Tracing a minibinder's interface with a bacterial DNA methyltransferase

We start with a helical minibinder of 91 residues, set against a bacterial methylated-DNA--protein-cysteine methyltransferase, an enzyme that repairs alkylated DNA.

Target sequence: MRFADKVRRVVSRIPKGKTMTYKEVAARAGNPKAARAVGAIMRANRDPKTVPCHRVVRSDGALGGYSRGGKAVKKRLLTKEGALR

Starting design: SEIERLLNRVIKAGMSAEEIIDAVLQFFVNNGNIDKEFAKKISKAAKKKIEDPEKRQRKLLEIIKKAKDDGDLLNRLLILMFSEEEFDDLQ

The predicted pose of the binder on its target:
Amino acid sequence: MRFADKVRRVVSRIPKGKTMTYKEVAARAGNPKAARAVGAIMRANRDPKTVPCHRVVRSDGALGGYSRGGKAVKKRLLTKEGALR
Amino acid sequence: SEIERLLNRVIKAGMSAEEIIDAVLQFFVNNGNIDKEFAKKISKAAKKKIEDPEKRQRKLLEIIKKAKDDGDLLNRLLILMFSEEEFDDLQ
Repeated sequence: MRFADKVRRVVSRIPKGKTMTYKEVAARAGNPKAARAVGAIMRANRDPKTVPCHRVVRSDGALGGYSRGGKAVKKRLLTKEGALR
Repeated sequence: SEIERLLNRVIKAGMSAEEIIDAVLQFFVNNGNIDKEFAKKISKAAKKKIEDPEKRQRKLLEIIKKAKDDGDLLNRLLILMFSEEEFDDLQ
């Protein structure tokens, strides 16, 4: 299984109202050092219903990017889901 | 492996640093790691930052040789080419 498939599988399991860091996704996908690769793979995601990439955030508390409308849209989605206070 | 085949093609063709960047990015597009639009952004930004083409070529060959899988290779490429701030700006 390709790394990108493992990443998408991990992200697909993040529940509504929760988040995971790029580093944690990378570790669960089998390469704990590959956080930037996770970011690149999430940018390529075309199925946000199955792979909710807006739930992946930075470990320093920043949201990171979101290709489907930017940080403002990502923040709104996470707030609506109860993942942001 | 796919990465060994990529490395062999790169060496056999005598690729320059810029050619290696494009070959590796196409490999990631083909594997579903990145899309074509992002590959073009990375290619343009990475080529603009090449100061010493021969040194960059050697570093690119080394990261391909060291990579254990396509995710590892992608991550090594992004670290080689961009600071954390520069990569954040690309996304």

The binder lies across a surface rich in arginine and alanine. From its fifth helix, Leu74, Asn75, Leu78 and Ile79 cover the target's stretch from Lys33 to Ala37, while its Asp35 and Phe38 rest farther along, against the target's Ala40, Arg43 and Ala44. At the edges, the binder's Glu2 forms a salt bridge with the target's Arg2, and its Glu84 and Asp88 do the same with the target's Arg58.

All the structures and binding outcomes here come from a model, and none from an experiment. Each trial makes one substitution in the binder and compares it with the parent, meaning the best design up to that point.

Trial 1. K59R changes a lysine in the binder's fourth helix that has no lasting contact with the target. Predicted affinity is essentially unchanged, and the parent stays. Arginine finds no partner either, as we might expect when one positive side chain replaces another away from the interface.

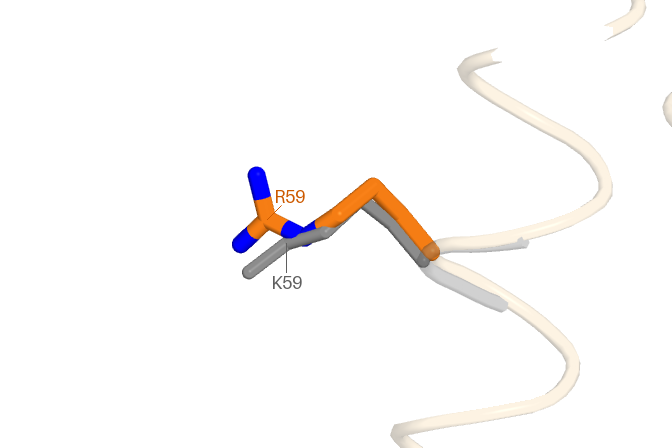
The K59R site, with no target residue near enough to draw; in the close-ups the old side chain is gray, the new one orange and target residues blue. In every panel, a dashed line is a polar contact in that particular model; only those that persist from model to model count as bonds in the text.

Trial 2. S83Y puts a large aromatic ring in place of a loop serine that only grazes the target's Arg36. The variant is inferior by the score and is dropped. Tyrosine makes no more of Arg36 than serine does. Elsewhere, the binder's Asp35 gains a salt bridge with the target's Arg46, but its Leu78 loses a backbone hydrogen bond to Arg36. The added bulk may unsettle the fit around that arginine.

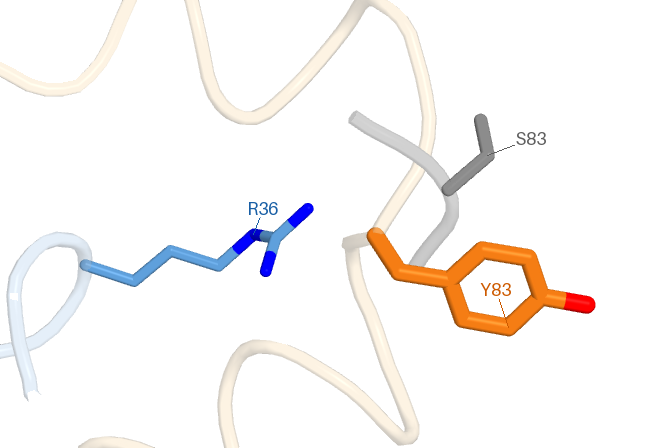
S83Y beside the target's Arg36.

Trial 3. Q91N shortens the binder's last residue, which brushes the target's Gly39, Ala40 and Arg43. By the model, binding is about as likely as before, so we keep the parent. Asn91 does make a backbone hydrogen bond with Arg43, but a bond at a presumably mobile chain end may be worth little.

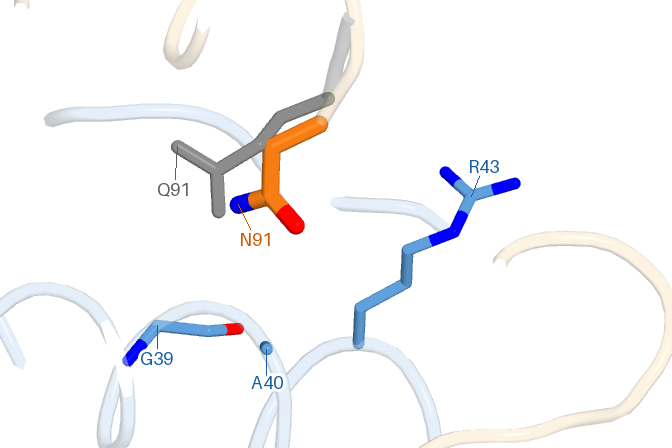
Q91N with the target's Gly39, Ala40 and Arg43.

Trial 4. D70E lengthens an acidic side chain in the fifth helix, where aspartate is in faint contact with the target's Arg2 and Phe3. The variant is level with the parent by the score and is not adopted. Glutamate lies against both residues and hydrogen bonds to the backbone of Phe3. Its extra flexibility may offset these gains, though the contacts cannot tell us that.

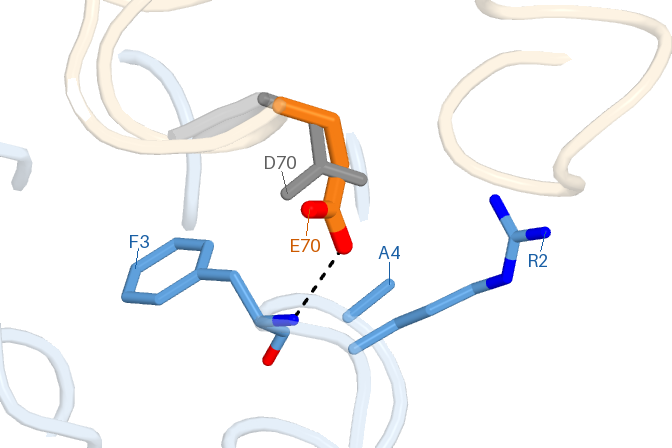
D70E near the target's Arg2, Phe3 and Ala4.

Trial 5. D35E makes the same extension at a binder loop residue that rests on the target's Ala44. Predicted affinity falls, and aspartate stays. Glu35 keeps the Ala44 contact and forms a salt bridge with the target's Arg46, while the binder's Asn75 stops packing against the target's Ala37. Reaching for the arginine may shift the binder enough to cost more than the ion pair returns.

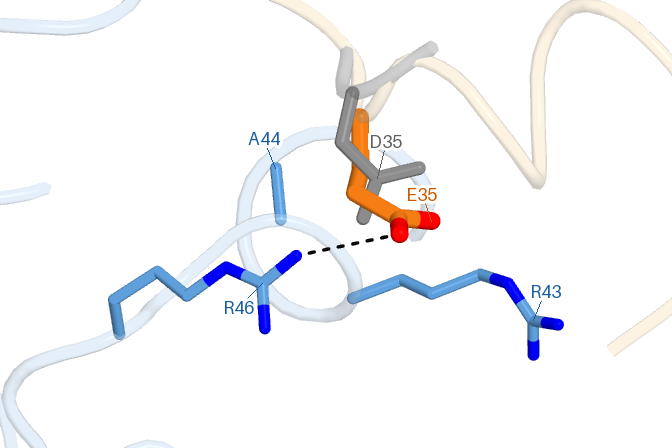
D35E alongside the target's Arg43, Ala44 and Arg46.

Trial 6. N75L swaps an amide for a hydrophobic side chain of similar size. Asn75, in the fifth helix, hydrogen bonds to the backbone of the target's Lys33, Arg36 and Ala37 and fits against Ala34 and Ala37. The variant is far less likely to bind, by the model, and is discarded. It has no reliable placement on the target, so we have no new contacts to read. A leucine side chain cannot make hydrogen bonds, and it would probably cover polar backbone groups while leaving them without partners.

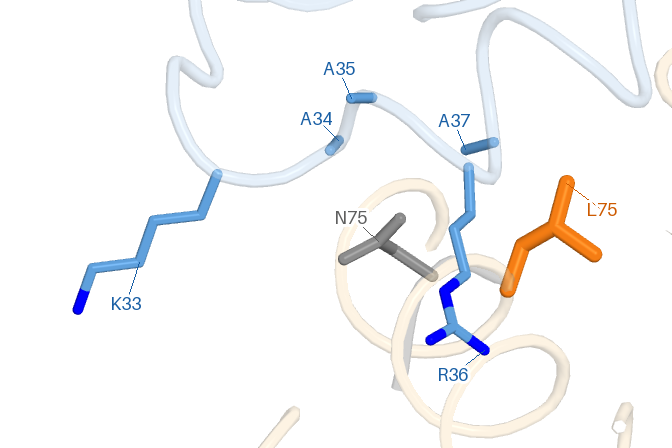
N75L laid onto the parent's pose, with the target's Lys33, Ala34, Ala35, Arg36 and Ala37.

Trial 7. N33E brings a negative charge to a binder loop position that skims the target's Ala4, Ala40, Ile41 and Ala44. Predicted affinity holds about steady, and the parent is retained. Glutamate skims the same residues and also the target's Arg2, without forming a salt bridge. Contacts this light apparently do little to distinguish the two side chains.

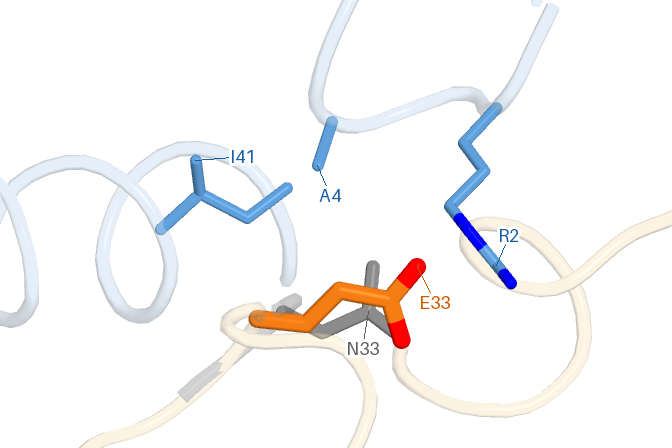
N33E among the target's Arg2, Ala4 and Ile41.

Trial 8. D70P places proline in the fifth helix, at the aspartate that lightly touches the target's Arg2 and Phe3. This design is inferior by the score, so Asp70 remains. Proline has no consistent contact with the target, and the backbone hydrogen bond from the binder's Leu78 to the target's Arg36 disappears. Proline removes the charge and restricts the backbone, and either change might move a helix that supplies much of the interface.

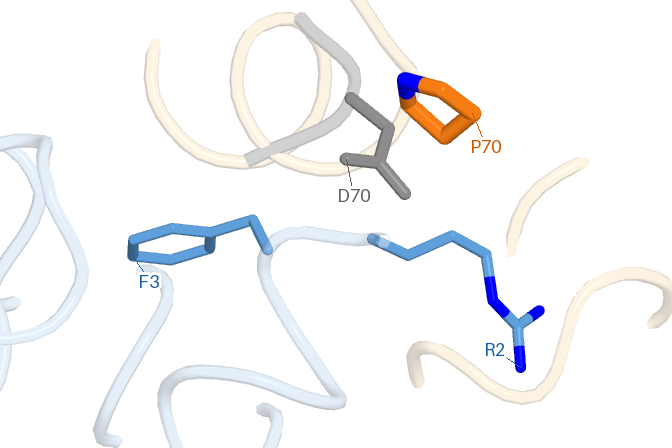
D70P with the target's Arg2 and Phe3.

Trial 9. D35N turns the loop aspartate lying on the target's Ala44 into an amide of nearly the same shape. Predicted affinity rises, and this variant becomes the parent. Asn35 still rests on Ala44 and now hydrogen bonds to its backbone. The binder's Ile34, Leu74 and Phe87 gain packing against the target's Ala40, Ile41 and Gly39, respectively. The binder's Lys41 no longer sits near the like-charged target Arg43, although its Asn31 gives up a hydrogen bond to the target's Arg2. An amide can donate a hydrogen bond where a carboxylate cannot, which plausibly seats this loop more snugly.

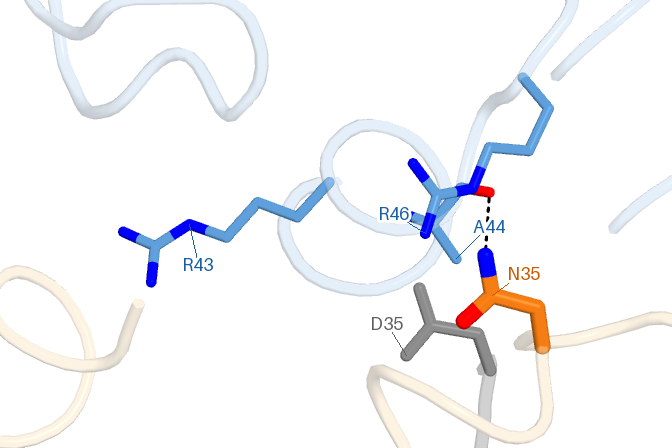
D35N next to the target's Arg43, Ala44 and Arg46.

Trial 10. I34M changes the neighboring loop residue, which now packs against the target's Ala40 and Ala44, to a longer and more flexible hydrophobe. By the model, the variant is less likely to bind, and we keep isoleucine. Methionine hardly reaches either alanine. The binder also loses the backbone hydrogen bond between its Gly32 and the target's Arg8, Asn35's bond to Ala44, and Asn75's packing on the target's Ala37. The compact, branched isoleucine seems to fit this shallow patch and brace the loop around it.

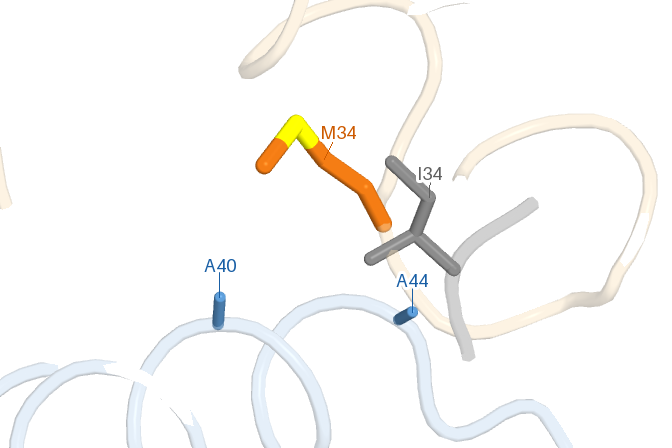
I34M over the target's Ala40 and Ala44.

Trial 11. G71S adds a small polar side chain to the fifth helix, where glycine is only just in touch with the target's Phe3, Ala34 and Ala37. The result is superior by the score, and Ser71 joins Asn35 in the parent. Serine nestles against Phe3 and hydrogen bonds to the target's Asn31. Farther off, the binder's Glu84 gains packing on the target's Arg36 but comes near the like-charged Asp60, and the binder's Asp88 meets the target's Gly64. Its Leu74, Asn75 and Phe87 each lose a packing contact. The likeliest source of the gain is that serine fills a small gap and finds a polar partner there.

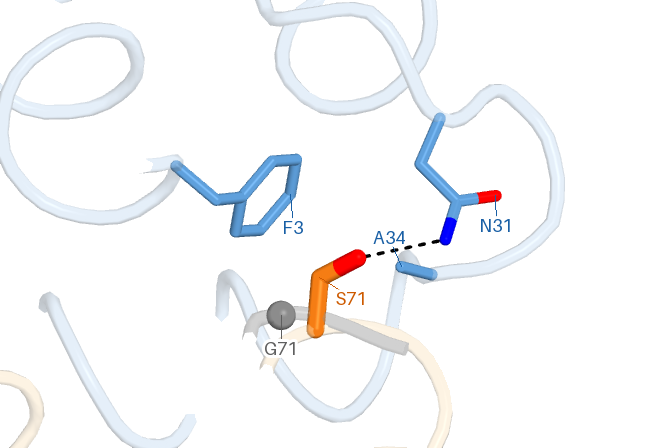
G71S with the target's Phe3, Asn31 and Ala34.

Trial 12. N35H puts an imidazole ring in place of the loop asparagine that lies on the target's Ala44 and bonds to its backbone. Predicted affinity falls, so the parent stands. Histidine keeps both interactions and adds packing against the target's Arg46, so the contacts do not explain the decline. Since glutamate also loses ground here, the site may simply prefer a shorter side chain.

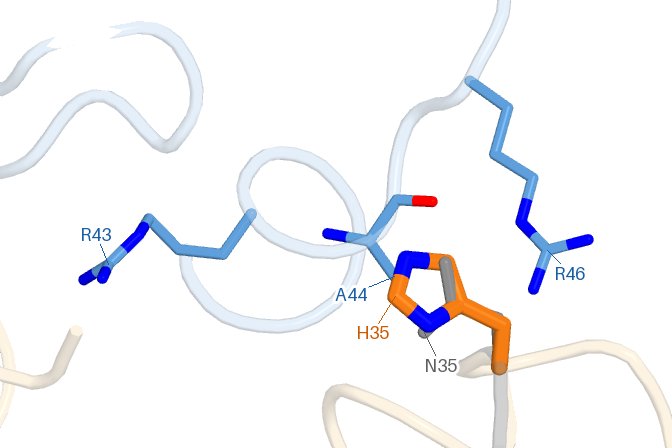
N35H beside the target's Arg43, Ala44 and Arg46.

Trial 13. I34K introduces a positive charge where the binder's loop isoleucine covers the target's Ala40 and Ala44. The variant is far inferior by the score and is set aside. The model cannot settle on a position for it. Lysine probably suffers twice, from losing the branched shape that suits the alanines and from bringing positive charge to an arginine-rich surface.

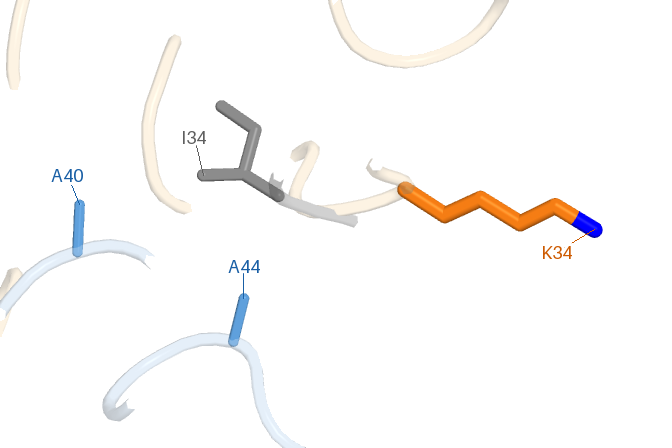
I34K superimposed on the parent's pose, with the target's Ala40 and Ala44.

Trial 14. S71T adds one methyl group to the helix serine that touches the target's Phe3 and hydrogen bonds to the target's Asn31. Predicted affinity falls sharply, and serine stays. Threonine keeps the Phe3 contact but loses the hydrogen bond. The target's Arg2 loses its salt bridge with the binder's Glu2 and trades packing for a backbone hydrogen bond with the binder's own Asn31. The binder's Gly32 also lets go of the target's Arg8, while its Phe87 regains contact with the target's Arg36. The space at position 71 appears too tight for a branched side chain, which may pry this edge of the interface apart.

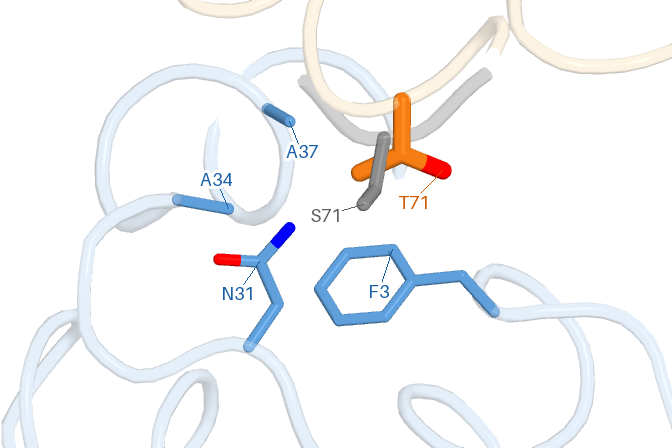
S71T among the target's Phe3, Asn31, Ala34 and Ala37.

Trial 15. L78T puts a smaller, more polar residue in the fifth helix, where leucine leans on the target's Arg36 and makes a backbone hydrogen bond with it. This design is more likely to bind, by the model, and takes over as the parent. Thr78 preserves both interactions. The binder's Leu74, Asn75 and Phe87 now pack against the target's Ile41, Ala37 and Arg36, respectively, while its Glu84 comes off Arg36. These three gains are the contacts lost when Ser71 arrived, suggesting that less bulk at position 78 lets its neighbors settle onto the target.

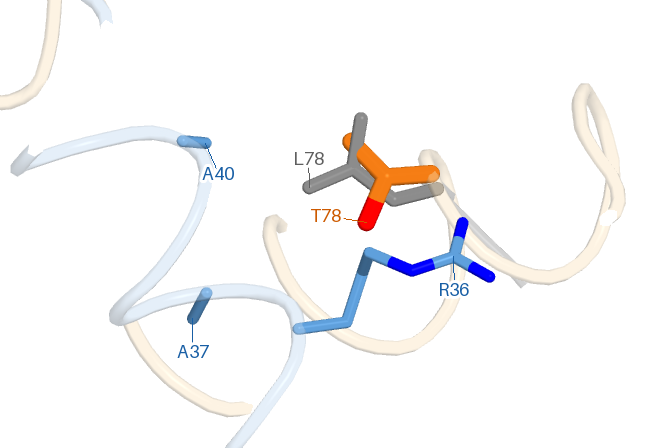
L78T with the target's Arg36, Ala37 and Ala40.

Trial 16. D70E returns in a different setting, since the parent's Asp70 now forms a salt bridge with the target's Arg2. Predicted affinity shows no real change, and aspartate is kept. Glutamate makes the same salt bridge, so either length of acid seems able to reach this flexible partner.

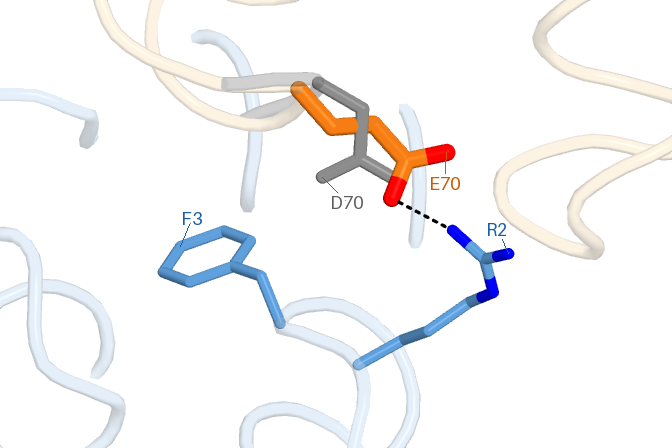
D70E in the updated parent, near the target's Arg2 and Phe3.

Trial 17. E84L replaces an acid in the binder's sixth helix with a hydrophobe. Glu84 lies along the target's Arg58 and forms a salt bridge with it, but is also near the target's negatively charged Asp60. By the model, binding becomes far less likely, and the substitution is rejected. No dependable complex emerges. The ion pair with Arg58 probably matters much more than any repulsion from Asp60.

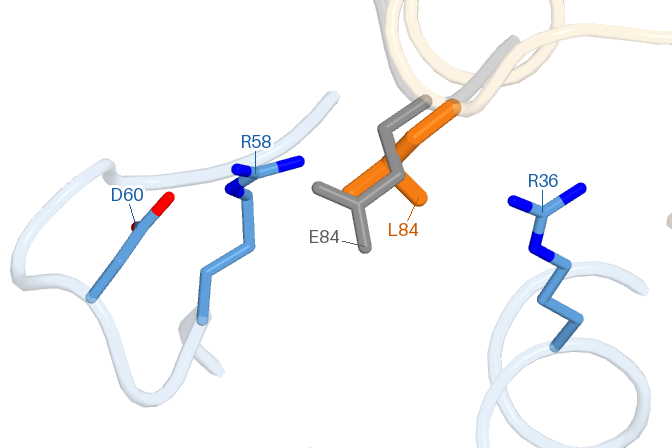
E84L with the target's Arg36, Arg58 and Asp60.

The best design overall carries D35N, G71S and L78T. It is far superior to the starting design by the score, and the model is confident of its interface.

Final design: SEIERLLNRVIKAGMSAEEIIDAVLQFFVNNGNINKEFAKKISKAAKKKIEDPEKRQRKLLEIIKKAKDDSDLLNRLTILMFSEEEFDDLQ

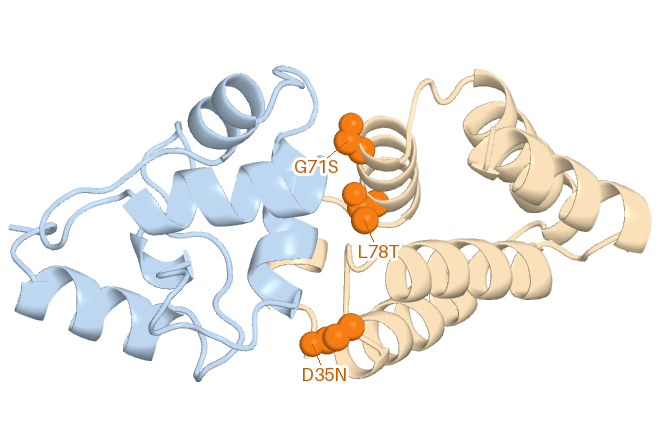
The whole final complex, with the target in pale blue, the binder in pale orange and the side chains that differ from the start as orange spheres.

So what does this target want? The predictions favor a close fit along its helix from Arg36 to Ala44, using compact side chains and hydrogen bonds to the target's backbone. On the binder, Asn75 supplies such bonds at the center, and Asn35 adds one at the target's Ala44. The binder's Ile34 gives a branched hydrophobic cover for the alanines, with Phe38, Leu74 and Phe87 packing along the same helix. Position 71 favors serine, small enough to sit by the target's Phe3 and able to bond to its Asn31, and position 78 favors threonine over leucine beside the target's Arg36.

Around this center, the predictions favor acids facing the target's arginines, with the clearest evidence for the binder's Glu84 at Arg58. Either acid serves at binder position 70, and the substitutions tried at 33, 59 and 91 make little difference. The changes the model disfavors most are leucine at binder positions 75 or 84, lysine at 34 and threonine at 71, followed by methionine at 34, larger side chains at 35 or 83, and proline at 70. An added contact, even a salt bridge, does not guarantee higher predicted affinity, so we should always look at what happens to the rest of the interface.